Designing a minibinder against an LprI-like domain protein

The target is a lysozyme inhibitor LprI-like N-terminal domain-containing protein, and the sequence used here may be just one domain of it. The site is mostly helical. It runs from a hydrophobic stretch near the N-terminus, along a following helix with both polar and nonpolar side chains, to a patch later in the chain. The binder is a 94-residue minibinder with three helices.

Target sequence: MESHKNTLRGILTVIIIALSSYGTFAQSQTAANIQAGSSYEKADRELNLVYKQILIDYAKQPLFIKKFKIAQRLWVQLRNAELGAKFPETGSYGSAQPMCKSGYLEQLTRERTKFLRVWLTGIQEGDVCSGSVKTK

Starting binder: NFFKAMKEKDEALAEAASMVASGSDDSEKILKLLIKVLKNMIKMNESALKHNKRMKKYGVKSDKENDKSHKKAIKESKIMIALIKILIIIVRSL

Computed backbone of the complex, before any changes:
Amino acid sequence: MESHKNTLRGILTVIIIALSSYGTFAQSQTAANIQAGSSYEKADRELNLVYKQILIDYAKQPLFIKKFKIAQRLWVQLRNAELGAKFPETGSYGSAQPMCKSGYLEQLTRERTKFLRVWLTGIQEGDVCSGSVKTK
Amino acid sequence: NFFKAMKEKDEALAEAASMVASGSDDSEKILKLLIKVLKNMIKMNESALKHNKRMKKYGVKSDKENDKSHKKAIKESKIMIALIKILIIIVRSL
């Protein structure tokens, strides 16, 4: 075999090793951040679907709708403020910061969705504290 | 798109590595697979930047150094593609 082929094979091997090593650990945190962000976005879409369905189901109760829209607007502001309180320092949390922030937003959002689902599922007949929630 | 590009990058890199390990003489195919690896690395970094921009509206800011790192990786990958294209021309001359 000619020495040119052995030299080229050596060069290709070094390039392949470098590409394999260079991307592995740096890309794992990027992947985790994207996955956490996408999971939050899914939770936010589910909250918005639940919210919109409540507006549809309760459309004939205009006073509830007015107050409910106000409550949700304030809750969105609260979610943003709670994120800021949880992570008050800019740049203090390293390359995992987007993953951690997205995870916290997802937690808050799923808790809110669970709370709102009560308006869709309803409350047992006879509950004197049901308020605006429909009976099932 | 990030995870699709990552899968395509990993598959192309594994194929290139297998060809080298088996002693393949098809250096042009190996070099073209390395270009495919680098093109998908560019797509991964572009997707990460797009994701980071989209997440800003939720208060999830990426570190400025993180965004600079993605841009640097894109630039370096484009330079490497250009160098590999020149190497293909040389290989064809042998």

All structures and binding outcomes here are computed predictions, with no measured affinities behind them.

At the start, the binder's first helix meets target residues from Ile16 to Ile34. Its second helix runs from target Leu12 to Glu41, and the loop after it reaches target Pro98 and Lys101. Each trial makes one or more replacements in the incumbent, meaning the best design so far, and is compared with it. Replacements are always in the binder.

1. Glu46Lys, Tyr58Lys and Ala82Lys go in together. Tyr58, late in the second helix, rests against target Tyr40 and Glu41, while Glu46 and Ala82 have no lasting contact with the target. Scoring this variant suggests essentially unchanged binding, so the starting design stays. Lys58 gives up Tyr40 but keeps Glu41 and forms a salt bridge with it, and the other new lysines remain off the interface. An ion pair may roughly repay the lost aromatic contact.

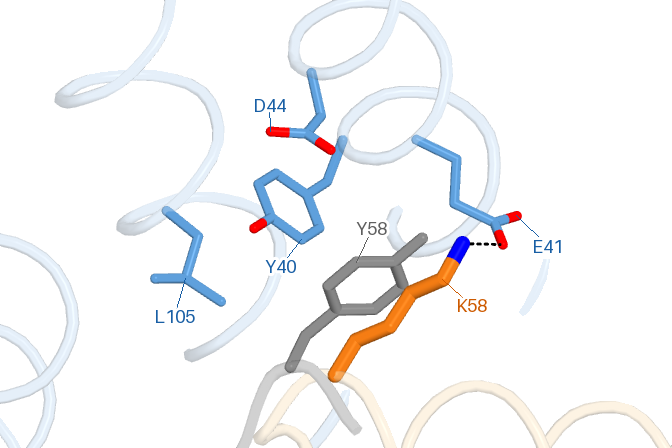
Tyr58Lys beside target Tyr40, Glu41, Asp44 and Leu105, with the old side chain gray, the new one orange and the target's residues blue. The close-ups each come from a single predicted structure, whose polar contacts are dashed; a bond that most other predictions lack is treated as absent in the text.

2. Leu94Met changes the binder's last residue, which has no regular partner on the target. With it, binding holds steady, per model, and the replacement is dropped. Met94 only grazes target His4, and elsewhere binder Ala73 settles against target Tyr22. The chain end probably lies too far out for a swap between similar hydrophobic residues to matter.

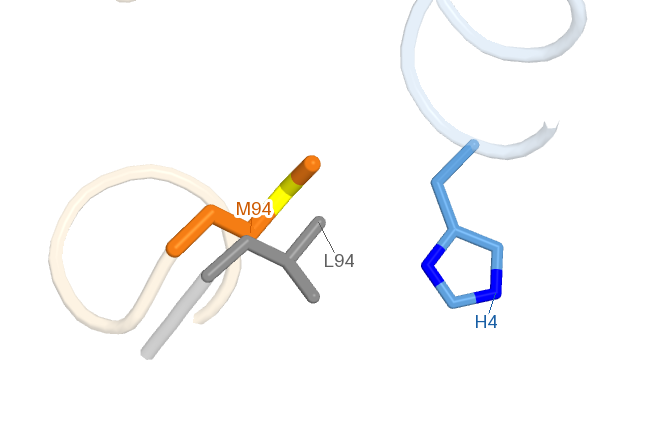
Leu94Met with target His4.

3. Met41Phe sits in the second helix, where the methionine just brushes target Leu19. For this variant, we'd expect binding on par with the incumbent's, so it is not kept. Phe41 lies against target Tyr22, as does binder Met80. Pairing aromatic rings is reasonable chemistry, but the added contact brings no clear predicted benefit.

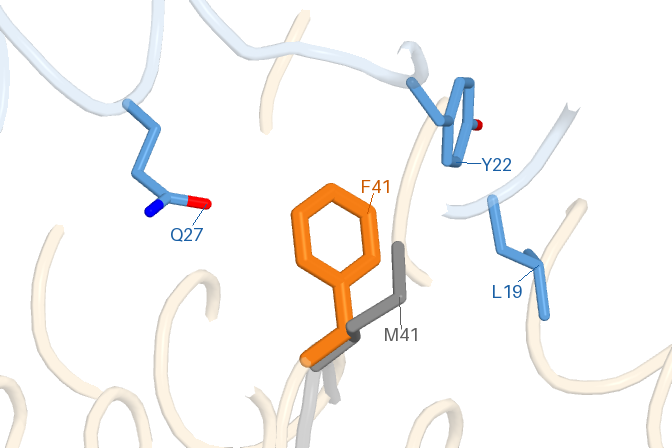
Met41Phe with target Leu19, Tyr22 and Gln27.

4. This trial combines Ser27Trp, Met44Thr and Glu76Tyr. Ser27, at the start of the second helix, lightly touches target Leu8 and Leu12. Met44 leans on target Gln27, and Glu76 in the third helix skims target Tyr22. Predicted binding after these replacements is tentatively unchanged, and none is retained. Trp27 spreads over target Lys5, Leu8, Arg9 and Leu12, binder Asp25 pairs with Lys5, Thr44 hydrogen bonds to Gln27, and Tyr76 finds no stable partner. Meanwhile binder Ile30 and Leu31 lose target Leu12, and binder Leu34 loses target Ile15. The large ring may be displacing existing packing as it adds its own.

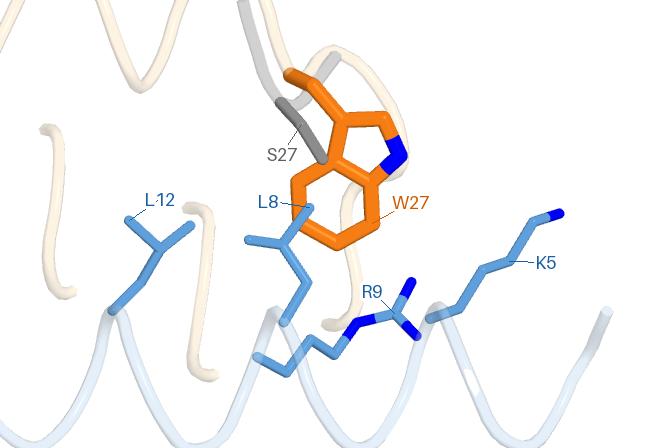
Ser27Trp with target Lys5, Leu8, Arg9 and Leu12.

5. Next are Gly23Arg, Ala48His and Val60Ala. Gly23, in the first loop, is in slight contact with target Arg9, as Ala48 in the second helix is with target Thr30 and Ile34. Val60, in the second loop, sits on target Pro98 and Lys101. In simulations of the complex, this variant is predicted to bind far less favorably than the incumbent, and it is discarded. Arg23 contacts Arg9 and makes a backbone hydrogen bond with it, and His48 presses against Thr30, Asn33 and Ile34. Ala60 lets go of its predecessor's partners and only brushes target Leu83 and Leu105. Neighboring positive charges, crowding at 48 and lost loop packing are all plausible causes, and this trial cannot separate them.

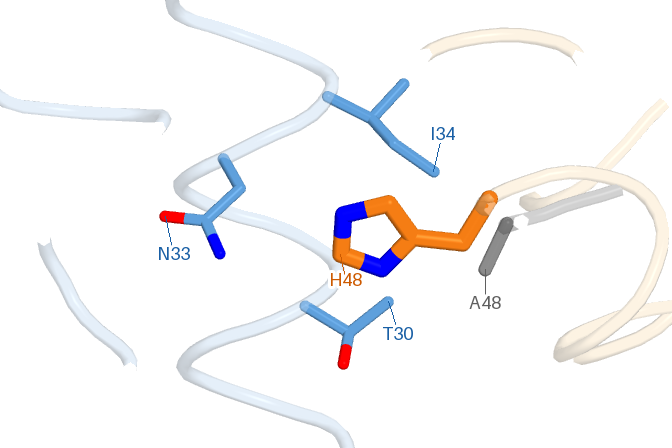
Ala48His with target Thr30, Asn33 and Ile34.

6. Ser62Ala alters a second-loop residue that grazes target Pro98. Scoring it suggests about the same binding, and the incumbent stands. Ala62 makes only glancing contact with target Gln97 and Pro98, while far away binder Asp25 gains a salt bridge to target Lys5. The serine hydroxyl appears dispensable.

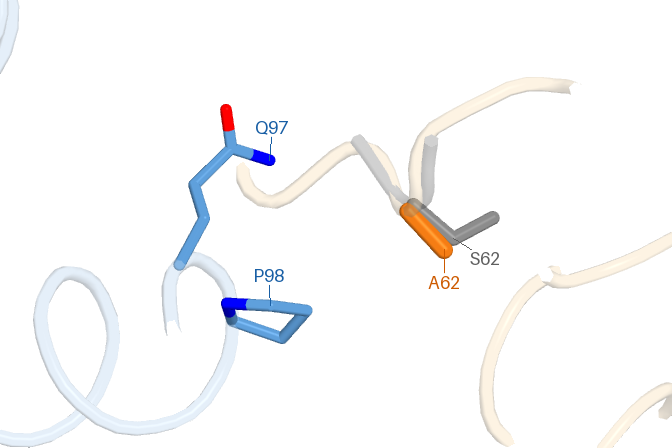
Ser62Ala with target Gln97 and Pro98.

7. Ala48Asp is tried alone, at the alanine lying just within reach of target Thr30 and Ile34. Binding drops, per model, so Ala48 stays. Asp48 sits against Thr30 with no hydrogen bond or salt bridge to show for it. A carboxylate is costly to strip of water, and this partly nonpolar surface likely offers no compensation. Limited room could also contribute, which would fit the histidine variant too.

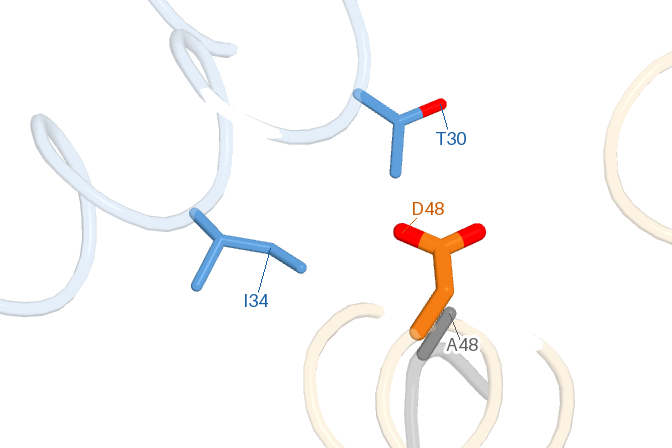
Ala48Asp with target Thr30 and Ile34.

8. Ala17Leu, Ala48Leu and His51Met arrive together. Ala17 in the first helix skims target Ile16, Ala48 lies near Thr30 and Ile34, and His51 rests on target Ile34 and Gly37. For this variant, we'd expect much weaker binding than the incumbent's, and it is set aside. The model cannot place the binder reliably, so there are no new contacts to interpret. Larger side chains in place of the alanines may hold the helices off the target, though losing His51 could matter as well.

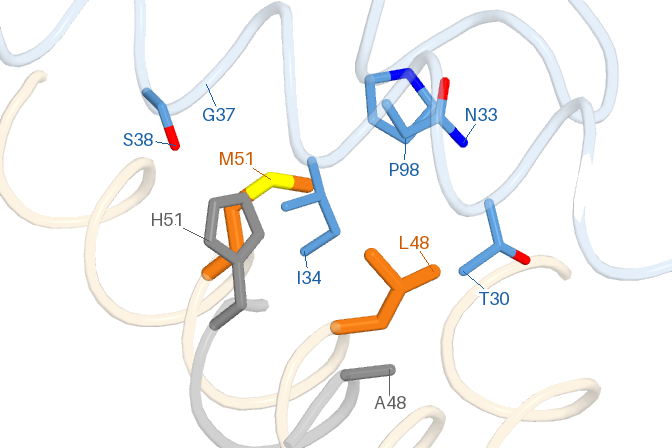
His51Met and Ala48Leu with target Thr30, Asn33, Ile34, Gly37, Ser38 and Pro98.

9. Tyr58Leu replaces the ring that contacts target Tyr40 and Glu41. Predicted binding after this replacement is tentatively the same, and it is not carried forward. Leu58 keeps Glu41, binder Met55 picks up Tyr40, and binder Val60 loses target Lys101. Position 58 seems not to need an aromatic ring, perhaps because a neighbor can cover for it.

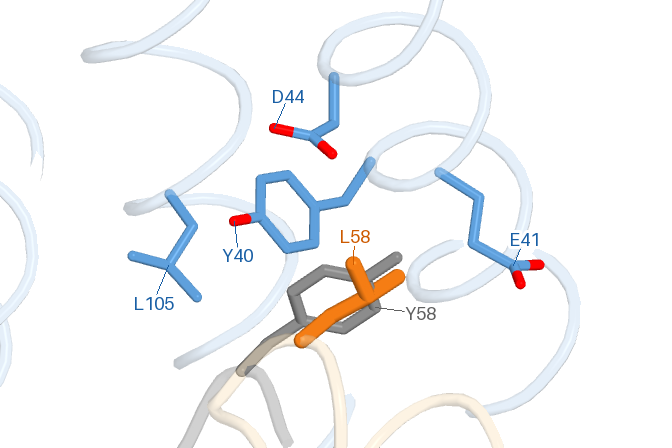
Tyr58Leu with target Tyr40, Glu41, Asp44 and Leu105.

10. Here the replacements are Leu13Met, Val37Thr and His51Gln. Leu13, in the first helix, nestles against target Ile16, Leu19 and Ser20. Val37 in the second helix brushes Leu19, and His51 lies on Ile34 and Gly37. In simulations, the variant is predicted to bind less favorably than the incumbent, which is retained. Gln51 keeps the histidine's partners and adds hydrogen bonds to target Ser38 and the Ile34 backbone. However, Met13 loses Ser20, Thr37 has no lasting contact, binder Arg54 packs less against target Glu41, and binder Val60 leaves target Pro98. The new hydrogen bonds apparently do not offset the poorer fit, though no single replacement can be blamed.

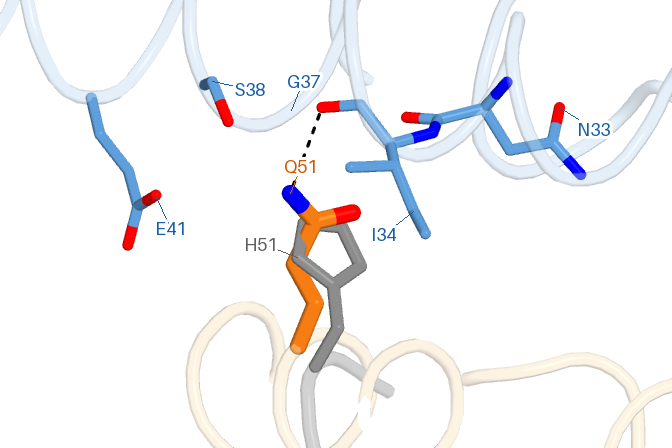
His51Gln with target Asn33, Ile34, Gly37, Ser38 and Glu41.

11. Phe2Ser changes the start of the first helix, where the ring covers target Thr30, Ala31 and Ile34. Scoring it suggests far poorer binding, so Phe2 remains. Ser2 scarcely reaches Ile34, the neighboring binder Phe3 loses that residue, and Val60 comes off target Pro98. Because this replacement is made alone, it is good evidence that Phe2 is an anchor. A small polar side chain presumably leaves the nonpolar patch uncovered.

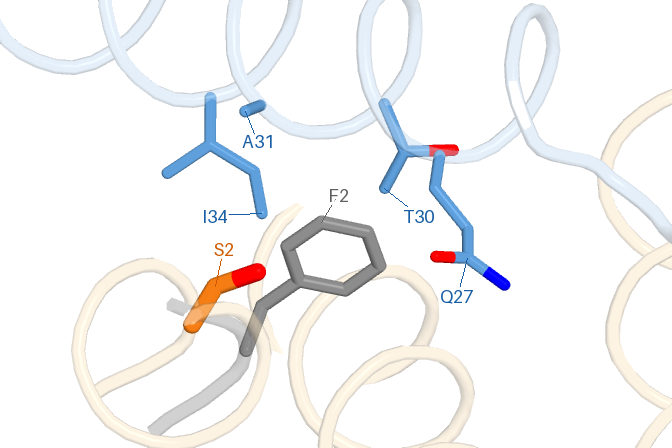
Phe2Ser with target Gln27, Thr30, Ala31 and Ile34.

12. Phe2Ile, Phe3Leu and Ala17Asp are combined. Phe2 covers target Thr30, Ala31 and Ile34, Phe3 shares Ala31 and Ile34, and Ala17 is just touching Ile16. Binding falls, per model, and the variant is dropped. Ile2 holds only Ile34, Leu3 merely skims Ala31 and Gln35, and Asp17 brings a charge against hydrophobic Ile16. Aliphatic side chains seem to cover this patch less well than the rings, although the aspartate may account for some of the loss.

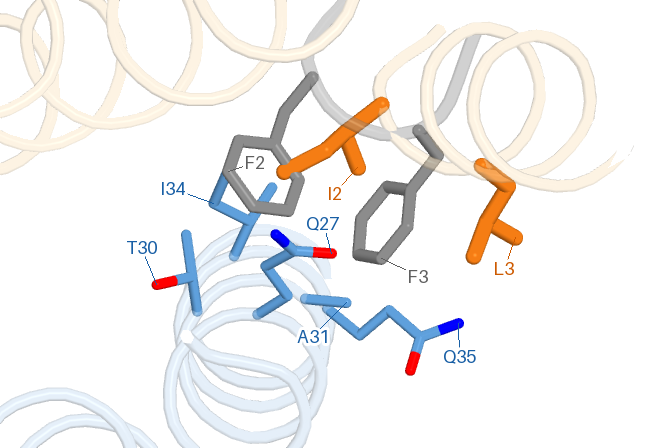
Phe2Ile and Phe3Leu with target Gln27, Thr30, Ala31, Ile34 and Gln35.

13. Ser62Val returns to the loop serine at the edge of target Pro98. For this variant, we'd expect binding to match the incumbent's, so the serine stays. Valine makes fuller contact with the proline ring. Since serine, alanine and valine all fare alike, this position probably contributes little.

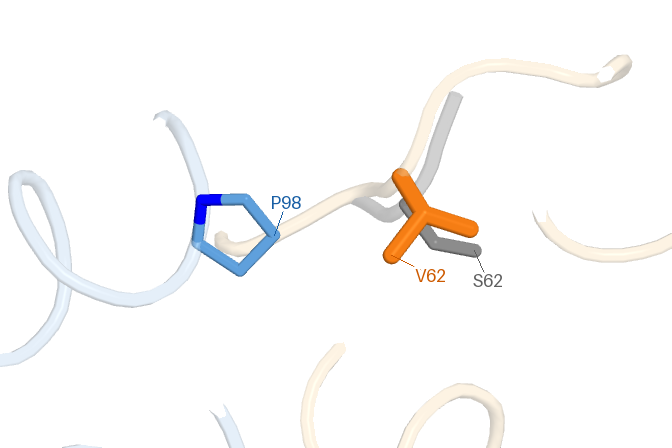
Ser62Val with target Pro98.

14. This trial makes Val37Ala, Leu38Phe and His70Tyr. Val37 and Leu38 both brush target Leu19, and His70 in the third helix brushes target Thr30. Predicted binding after the change is tentatively reduced, and the starting design remains the incumbent. Phe38 settles on Leu19 and Tyr70 packs against and hydrogen bonds to Thr30, while Ala37 is out of contact. In the first helix, binder Ala16 gains target Ile16, but Val20 loses it and Leu13 loses target Ser20. Reshaping the second helix's side chains may disturb how the first one sits.

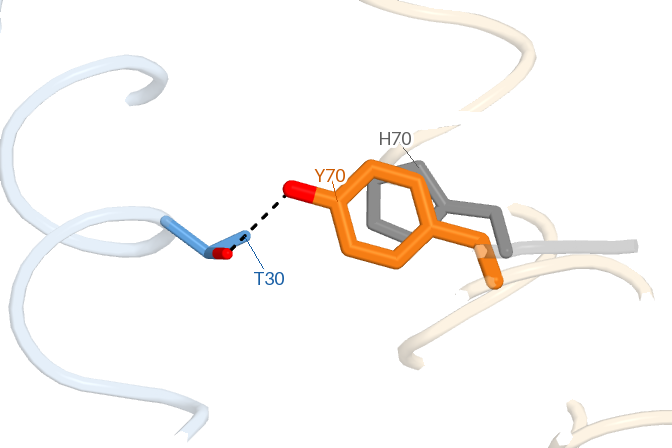
His70Tyr with target Thr30.

15. Met6Arg, Ser27Phe and Tyr58Lys go in together. Met6 in the first helix has no regular target contact, Ser27 grazes target Leu8 and Leu12, and Tyr58 rests on Tyr40 and Glu41. In simulations, this variant is predicted to bind more favorably, and it becomes the incumbent, with all three replacements carried forward. Phe27 lies across target Lys5, Leu8, Arg9 and Leu12, and binder Asp25 forms a salt bridge with Lys5. Lys58 again pairs with Glu41, and Arg6 only skims target Ala31. Binder Leu34 loosens from target Ile15, but Ile30 and Leu31 keep Leu12, which they lost in the tryptophan variant. That makes Phe27 a plausible contributor, especially as Lys58 brought no predicted gain in trial 1, but none of these replacements is tested alone.

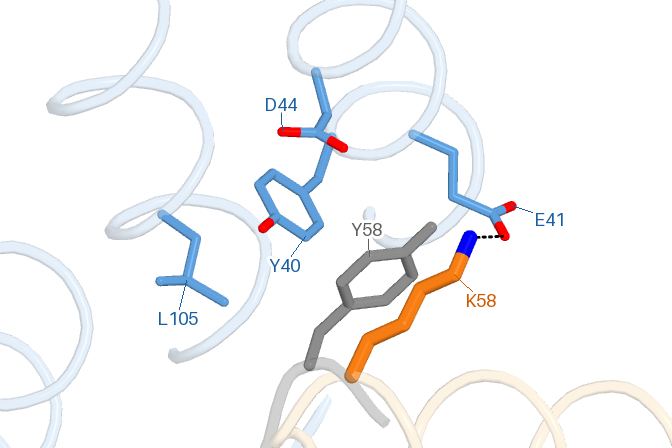
Tyr58Lys with target Tyr40, Glu41, Asp44 and Leu105.

16. Asp63Pro changes a second-loop residue that has only slight contact with target Gly94. Scoring it suggests better binding, so it joins the earlier replacements in a new incumbent. Pro63 packs against target Gln97 and Pro98. Binder Asn66 now contacts target Ser95 and hydrogen bonds to its backbone, while Val60 gives up Lys101. This gain belongs to a single replacement. Proline likely helps by offering a nonpolar ring in place of a charge and by stiffening the loop in a suitable shape.

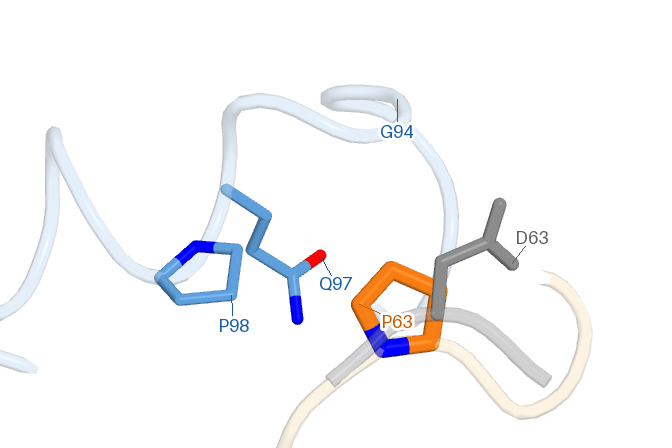
Asp63Pro with target Gly94, Gln97 and Pro98.

17. Phe2Trp, Leu34Phe and Lys68Arg are tried together. Phe2 covers target Thr30, Ala31 and Ile34, binder Leu34 lightly touches target Leu12, Ile15, Ile16 and Leu19, and Lys68 in the third helix is off the interface. Binding holds level, per model, and the incumbent is kept. Trp2 retains the old partners and reaches target Gln27, Phe34 firms up the leucine's light contacts, and Arg68 stays clear of the target. Binder Ala17, Val37 and Leu38 also pack more closely on the target. A larger ring at position 2 seems tolerated, but the contacts do not explain why all this packing yields no predicted gain.

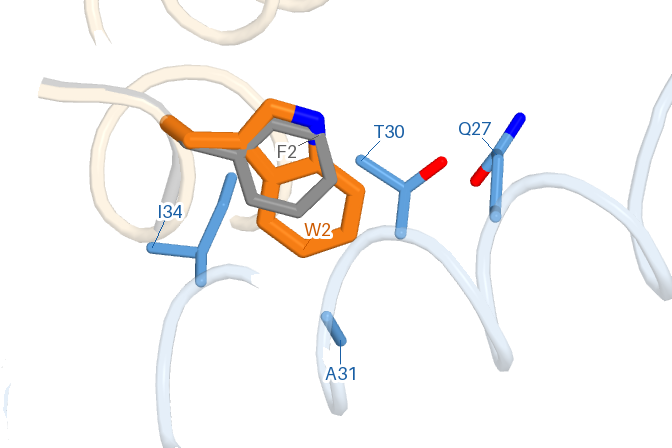
Phe2Trp with target Gln27, Thr30, Ala31 and Ile34.

The best design overall comes from trial 16 and carries Met6Arg, Ser27Phe, Tyr58Lys and Asp63Pro. It is predicted to bind better than the starting design, and its interface is modelled with confidence.

Final binder: NFFKARKEKDEALAEAASMVASGSDDFEKILKLLIKVLKNMIKMNESALKHNKRMKKKGVKSPKENDKSHKKAIKESKIMIALIKILIIIVRSL

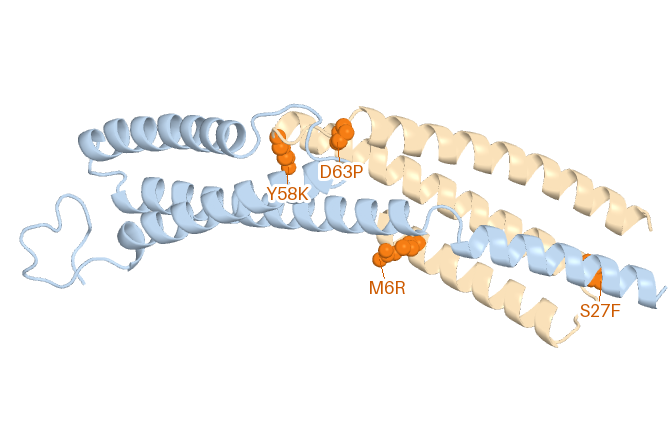
The whole final complex, with the target pale blue, the binder pale orange and the side chains that differ from the start as orange spheres.

So what does this target want? The predictions favor an aromatic ring at binder position 2 over target Thr30, Ala31 and Ile34, with Phe3 beside it. Along the target's hydrophobic stretch, they favor nonpolar cover from binder Leu13, Val20, Ile30 and Leu31. Phe27 extends that cover in the best design, with Asp25 pairing with target Lys5 and Arg9, though its individual value is uncertain.

Toward the other end, the favored design keeps binder His51 and Met55 against target Gly37 and places Arg54 and Lys58 by target Glu41, although position 58 also tolerates tyrosine or leucine. Binder Val60 and Pro63 cover target Pro98, and Pro63 is the only improvement traced to a single replacement.

The predictions argue against a small polar residue at position 2 and against aspartate at 48. Alanine is the safest choice at 48, since every variant with something larger there fares worse. More tentatively, avoid shrinking Phe3 or Val60, or replacing Val37 or His51, all changes seen only in combinations that lose ground. Extra contacts alone are a poor guide here, because several variants add packing or hydrogen bonds with no gain in predicted binding.